# Designing a minibinder against the CS domain of NudC domain-containing protein 2

The target is the CS domain of mouse NudC domain-containing protein 2.

Target sequence: CGTPWGQWYQTLEEVFIEVQVPPGTRAQDIQCGLQSRHVALAVGGREILKGKLFDSTIADEGTWTLEDRKMVRIVLTKTKRDAANCWTSLL

Starting binder: QRLLRRAASMPHIEMRRERRVRGGRPYYLYRFTARFRNGRVLREARLEIPVGARSTREVTLDAHRQLLAELRAAQ

The two are predicted to dock like this:
Amino acid sequence: CGTPWGQWYQTLEEVFIEVQVPPGTRAQDIQCGLQSRHVALAVGGREILKGKLFDSTIADEGTWTLEDRKMVRIVLTKTKRDAANCWTSLL
Amino acid sequence: QRLLRRAASMPHIEMRRERRVRGGRPYYLYRFTARFRNGRVLREARLEIPVGARSTREVTLDAHRQLLAELRAAQ
Repeated sequence: CGTPWGQWYQTLEEVFIEVQVPPGTRAQDIQCGLQSRHVALAVGGREILKGKLFDSTIADEGTWTLEDRKMVRIVLTKTKRDAANCWTSLL
Repeated sequence: QRLLRRAASMPHIEMRRERRVRGGRPYYLYRFTARFRNGRVLREARLEIPVGARSTREVTLDAHRQLLAELRAAQ
């Protein structure tokens, strides 16, 4: 699914959020808060994404990657992992 | 100890990709580094993937899952 800041997608077990960042962005420029039902991402002090997730995730398994200084990928692990629990929106 | 306070326990992963050639055949060298917010390195992984063999998305997701699993096992 496309968004103004990038895209998100999912598997049965995980949710992925991909955010484009300015070239030269460093990991220290990124503030990312990952909680069971909430996500927040700011880059260089600019809030990109913040809100309540469609469904719950395992808080201790959430993580983010700064890829090649061009993109942040957030990976969240769904609490409910069967085919009947497909997320129809991110937030 | 205060369990290293939960606020600092979430590592992040940095990925760098570099294109190289060996024997006339191009490949990507991927470097993944898992760090705490304070910059301390927890783990590194390196992979060489021939150009065209796997997408960067696929490689990164697999490496991310593997590193995360290794970090959990180390607790």

All structures and effects here come from computational prediction, with nothing measured in a lab.

## The binder's second helix and first strand

The first mutant combines Phe36→Tyr, Ala63→Gly and Leu68→Met in the binder. Of the original residues, only Leu68, on the second helix, steadily touches the target, at Glu61. Predicted binding is essentially unchanged, so the starting design remains the parent, the best so far and the base for further substitutions. The mutant's placement is too uncertain to interpret.

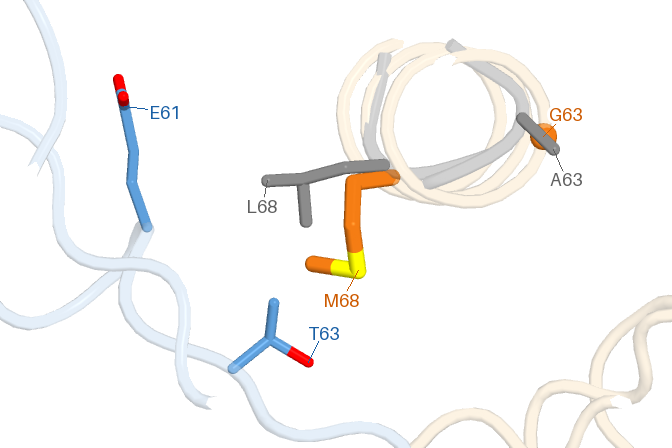
Leu68→Met and Ala63→Gly, with old side chains in gray, new ones in orange, and target Glu61 and Thr63 in blue. Only one of the repeated predictions is pictured each time, with dashes for its possible hydrogen bonds; the description keeps to bonds found in a majority of the models.

Next come Ile13→Phe, Arg57→Asp and Arg72→Glu. Ile13, on the first strand, pairs its backbone with target Trp64 and Leu66, while Arg57 rests on target Tyr9 and Arg72 forms a salt bridge with target Glu61. The set is expected to reduce affinity. No reliable pose emerges, but the new negative charges may suit this acidic surface poorly.

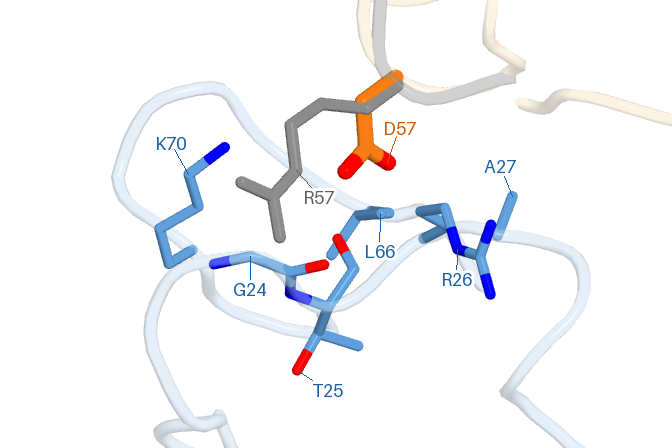
Arg57→Asp, with the old binder laid onto the new pose, and target Arg26, Ala27, Leu66 and Lys70.

Glu14→Ala and Arg72→Tyr replace binder residues that meet target Ala27 and Glu61, respectively. Together they are predicted to diminish binding. Tyrosine cannot keep the salt bridge, though without a dependable pose the cause stays open.

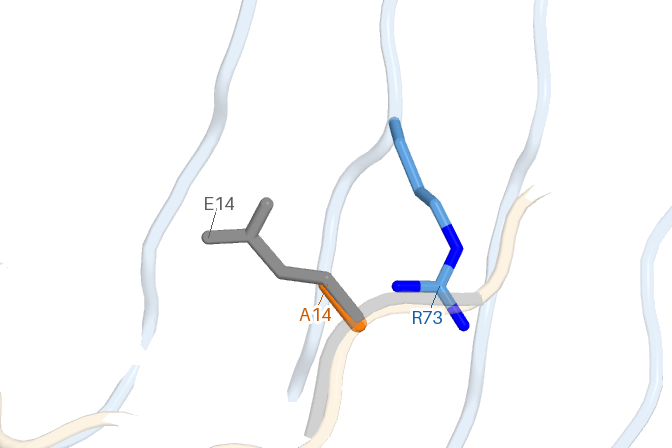
Binder Glu14→Ala and target Arg73, with the old binder laid onto the new pose.

Ile13→Leu and Arg57→Pro alter side chains lying against target Thr65 and Tyr9. This pair is expected to reduce affinity, and its position on the target is unclear. Proline lacks a backbone amide hydrogen and may disturb the helix.

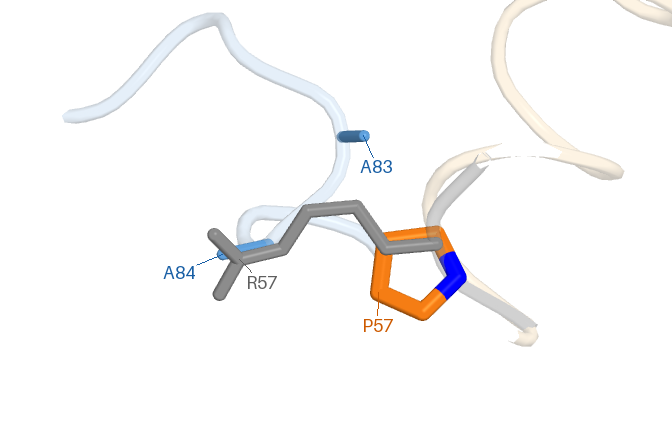
Arg57→Pro and target Ala83 and Ala84, with the old binder superposed on the new pose.

Met10→His changes a loop residue that grazes target Ala59 and Gly62, while Thr60→Lys and Arg72→Lys change the partners of target Glu67 and Glu61. Diminished binding is predicted. Lysines near glutamates look complementary, but there is no trustworthy pose to explain the result.

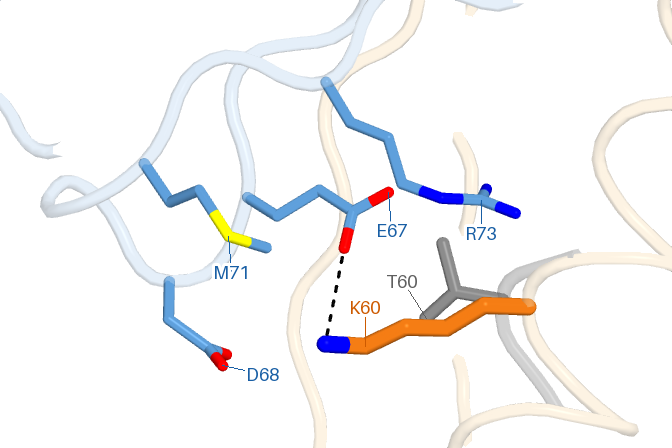
Thr60→Lys with target Glu67, Asp68, Met71 and Arg73.

## The helix against the target's sheet

Thr60→Ser and His64→Arg sit one helical turn apart. Thr60 leans on target Glu67, and His64 touches target Thr63 and Val75 while hydrogen bonding to Thr65. The pair is predicted to boost binding greatly and becomes the parent.

Ser60 hydrogen bonds to target Glu67 and Arg73. Arg64 still touches target Val75, forms a salt bridge with target Glu14, and hydrogen bonds to the target's Thr63 and Glu61 backbone. This polar network plausibly outweighs the salt bridges lost by binder Arg65 and Arg72, though neither substitution is tested alone.

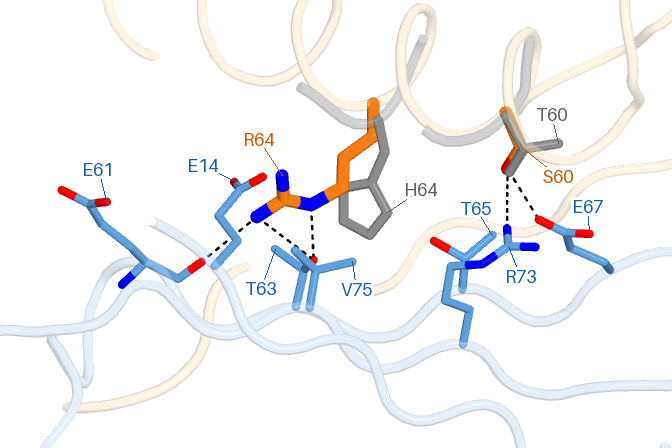
His64→Arg and Thr60→Ser with target Glu14, Glu61, Thr63, Glu67 and Arg73.

Thr56→Gln and Leu61→Ile follow. Thr56 only brushes target Glu67, and Leu61 lies against target Phe16 and Arg73. Expected affinity holds level, and the parent stays. The longer Gln56 hydrogen bonds to target Glu67, but Ile61 loses its contact with target Arg73 and Ser60 its hydrogen bond there, so gains and losses may cancel.

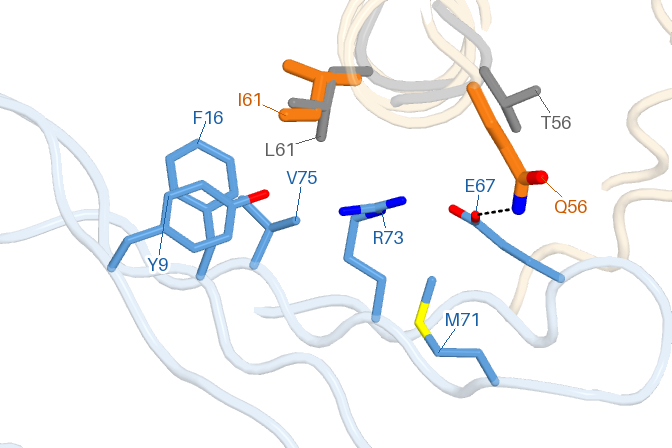
Leu61→Ile and Thr56→Gln with target Phe16, Glu67 and Arg73.

Ala63→Gly changes a residue with no steady contact, and Arg64→His replaces the partner of target Glu14. The mutant is expected to reduce affinity sharply. His64 bonds to target Thr65 again, but the salt bridge disappears and the binder shifts. Losing arginine's reach and charge is a likely cause, although glycine may also loosen the helix.

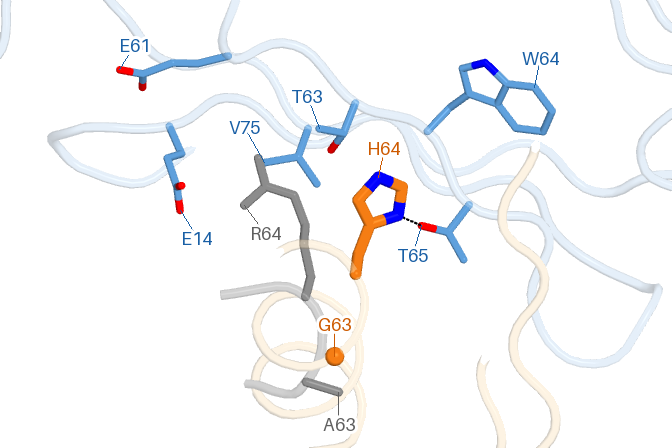
Arg64→His and Ala63→Gly with target Glu14, Glu61, Thr63 and Thr65.

Thr33→Val, on the second strand and without a lasting target contact, comes with Leu68→Met, where the leucine now rests on target Thr63. These are predicted to boost binding, and both carry forward. Met68 touches the same threonine and Val33 gains no partner, so the contacts do not explain the improvement.

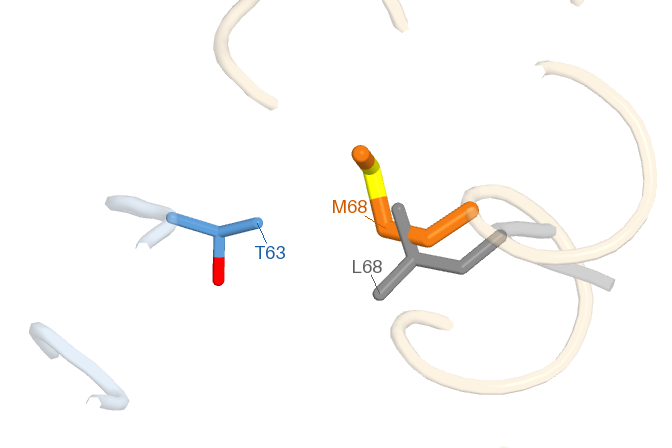
Leu68→Met with target Thr63.

Arg37→Asn, in a loop off the interface, joins Thr56→Gln and Leu61→Ile, at the positions facing target Glu67, Phe16 and Arg73. Predicted binding is about the same, leaving the parent in place. Gln56 bonds to target Glu67, perhaps offset by Arg64 losing its bond to the backbone of target Glu61.

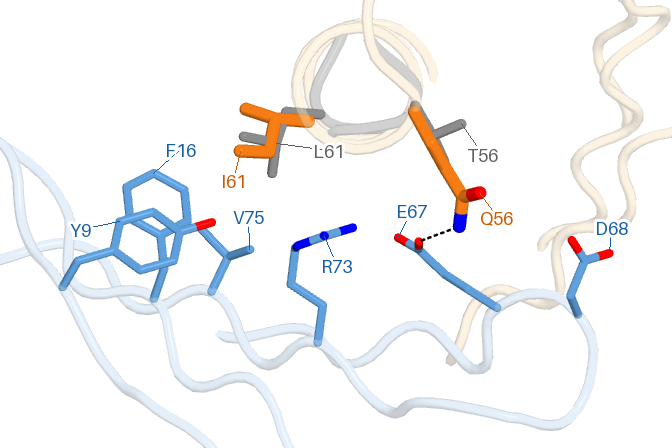
Leu61→Ile and Thr56→Gln with target Tyr9, Phe16, Glu67 and Arg73.

Ser9→His alters a first-helix residue with no regular partner, alongside Thr56→Gln at the fringe of target Glu67. A large reduction in affinity is expected. The binder docks differently, with Gln56 bonding to target Thr63 and Arg73. His9 makes no steady contact, but since Gln56 is tolerated in earlier mutants, the histidine may act indirectly.

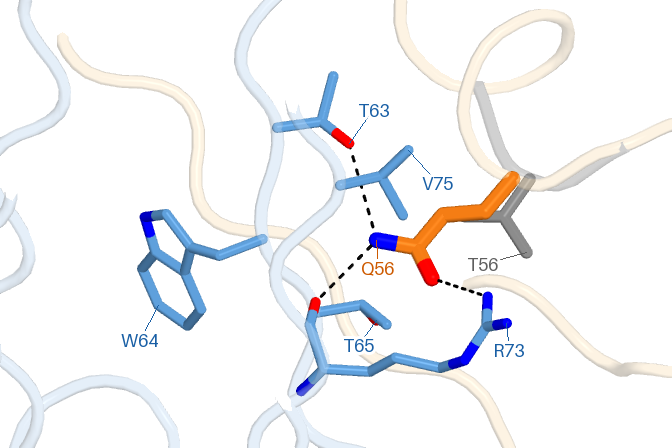
Thr56→Gln, with the old binder laid onto the new pose, and target Thr63, Thr65, Arg73 and Val75.

## The paired strands

His12→Tyr and Arg17→Gln lie on the strand that runs alongside target residues 64 to 68. His12 nestles against target Ala27 and Trp64, and the Arg17 backbone bonds to target Asp68. The pair is predicted to diminish binding. These contacts survive and offer no explanation, though Arg64 loses its bond to target Glu61.

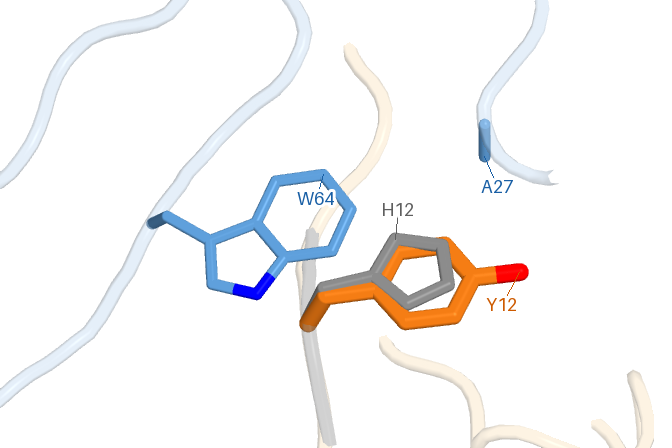
His12→Tyr with target Ala27 and Trp64.

Ile13→Gln replaces the side chain covering target Thr65, and Arg37→Trp changes the noncontacting loop position. Affinity is expected to fall steeply. Gln13 keeps the backbone pairing and adds a hydrogen bond to target Thr65, yet the binder shifts, separating His12 from target Ala27 and breaking Arg17's bond to target Asp68. Isoleucine's β-branched shape favors strands and may help hold this one in place.

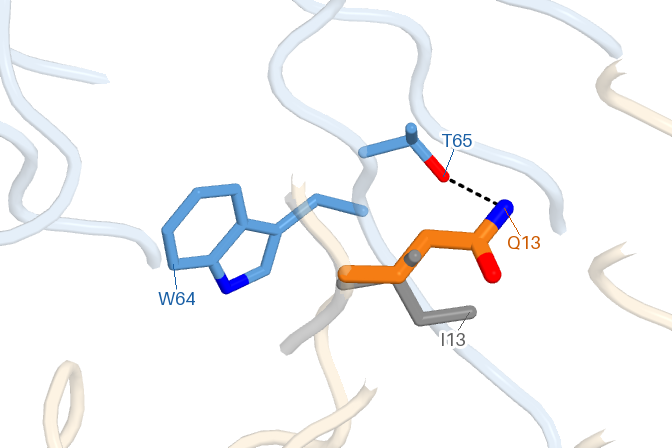
Ile13→Gln with target Trp64 and Thr65.

His12→Ala and Ile13→Leu change neighbors whose contacts span target Ala27 and Trp64 to Leu66. They are predicted to diminish binding greatly. Ala12 no longer reaches target Ala27, and Leu13 loses the backbone bond to target Trp64. Removing both a ring and a β-branch probably loosens this end of the strand.

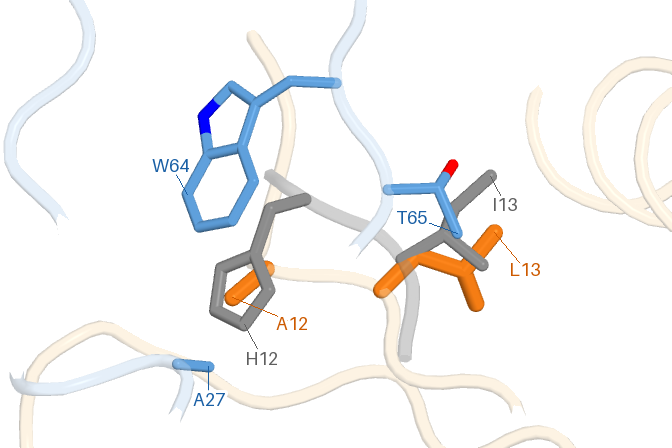
Ile13→Leu and His12→Ala with target Ala27, Trp64 and Thr65.

## Across the helix and strands

Ala34→Met, at a second-strand position with no steady contact, accompanies Thr56→Gln and Leu61→Ile. In the parent, Thr56 skims target Glu67 and Leu61 meets target Phe16 and Arg73. The combination is expected to enhance affinity and becomes the parent.

Gln56 bonds to target Glu67, Ile61 keeps target Phe16, and binder Met10 and Met15 gain contacts with target Asp60 and Asp68. The helix substitutions brought no gain in earlier mutants, which suggests a role for Met34. It has no steady target contact, so any such effect is probably indirect.

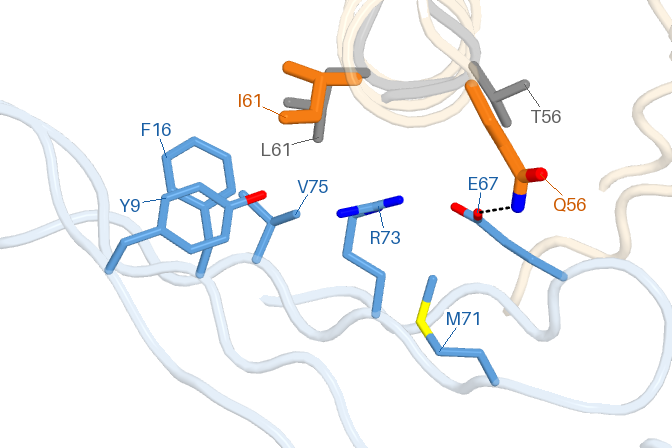
Leu61→Ile and Thr56→Gln with target Phe16, Glu67, Met71 and Arg73.

His12→Gly removes the ring beside target Ala27 and Trp64, while Arg16→His and Arg64→Leu replace the salt-bridge partners of target Asp68 and Glu14. Greatly diminished binding is predicted. Both bridges vanish, Gly12 hardly reaches target Trp64, and the pose moves, probably because strand and helix lose anchors together.

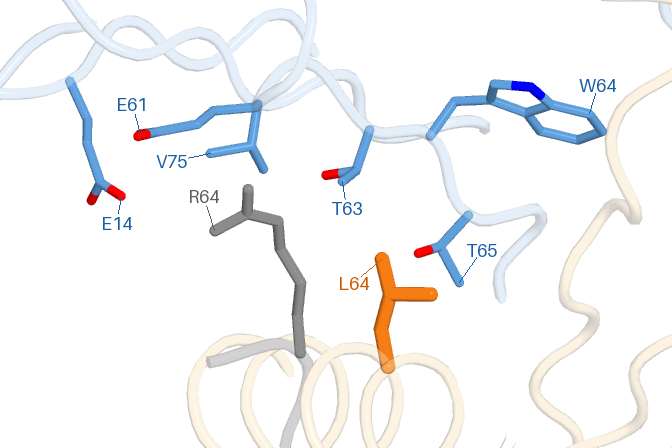
Arg64→Leu with target Glu14, Glu61, Thr63 and Val75.

Ile13→Asn, Glu14→Tyr and Arg17→Lys all fall on the binder's first strand. Ile13 and Arg17 bond through their backbones to the target, and binder Glu14 touches target Ala27. The set is expected to reduce affinity severely. No credible pose results, although asparagine's low strand preference could weaken the pairing.

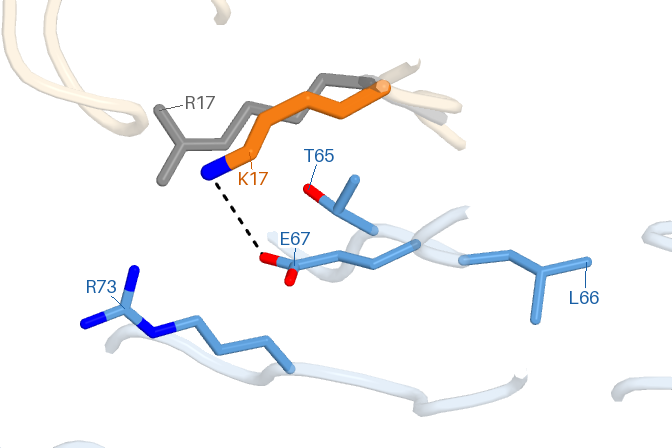
Arg17→Lys, with the old binder laid onto the new pose, and target Thr65, Leu66, Glu67 and Arg73.

Arg64→Trp and Arg72→Tyr put aromatic rings in place of the arginine bridging to target Glu14 and another that just grazes target Glu61. This is predicted to diminish binding substantially. The placement is uncertain, but a bulky, neutral tryptophan is unlikely to reproduce Arg64's polar network.

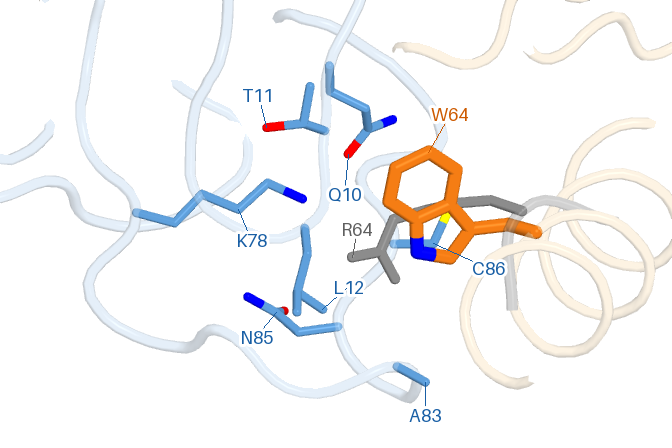
Arg64→Trp, with the old binder superposed on the new pose, and target Gln10, Leu12, Lys78 and Asn85.

## What this target wants from a binder

The best design carries Thr33→Val, Ala34→Met, Thr56→Gln, Thr60→Ser, Leu61→Ile, His64→Arg and Leu68→Met. Its interface is modelled with confidence, and its predicted binding is far better than the starting design's.

Final binder: QRLLRRAASMPHIEMRRERRVRGGRPYYLYRFVMRFRNGRVLREARLEIPVGARSQREVSIDARRQLMAELRAAQ

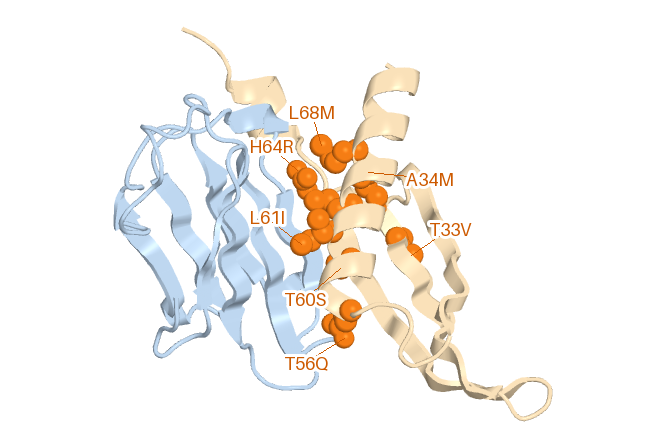
The final complex, with the target in pale blue, the binder in pale orange, and side chains that differ from the start as orange spheres.

The predictions favor a binder strand whose backbone, at positions 13, 15 and 17, bonds to target Trp64, Leu66 and Asp68. The preferred side chains are histidine at 12 against target Ala27 and Trp64, β-branched isoleucine at 13 over target Thr65, and arginine at 16 beside target Asp68.

On the helix, they favor a long, positive arginine at 64 reaching target Glu14, together with a small, polar serine at 60 near target Glu67. Arg57 meets target Tyr9 and Glu18, while hydrophobic residues at 61 and 68 cover target Phe16 and Thr63. Val33, Met34 and Gln56 belong to favorable combinations, though their separate contributions are unresolved.

The predictions disfavor every mutant that replaces binder His12, Ile13, Arg57 or Arg64, with the caveat that each carries other substitutions too. They also caution against trading the strand pairing or the Arg64 network for new contacts elsewhere.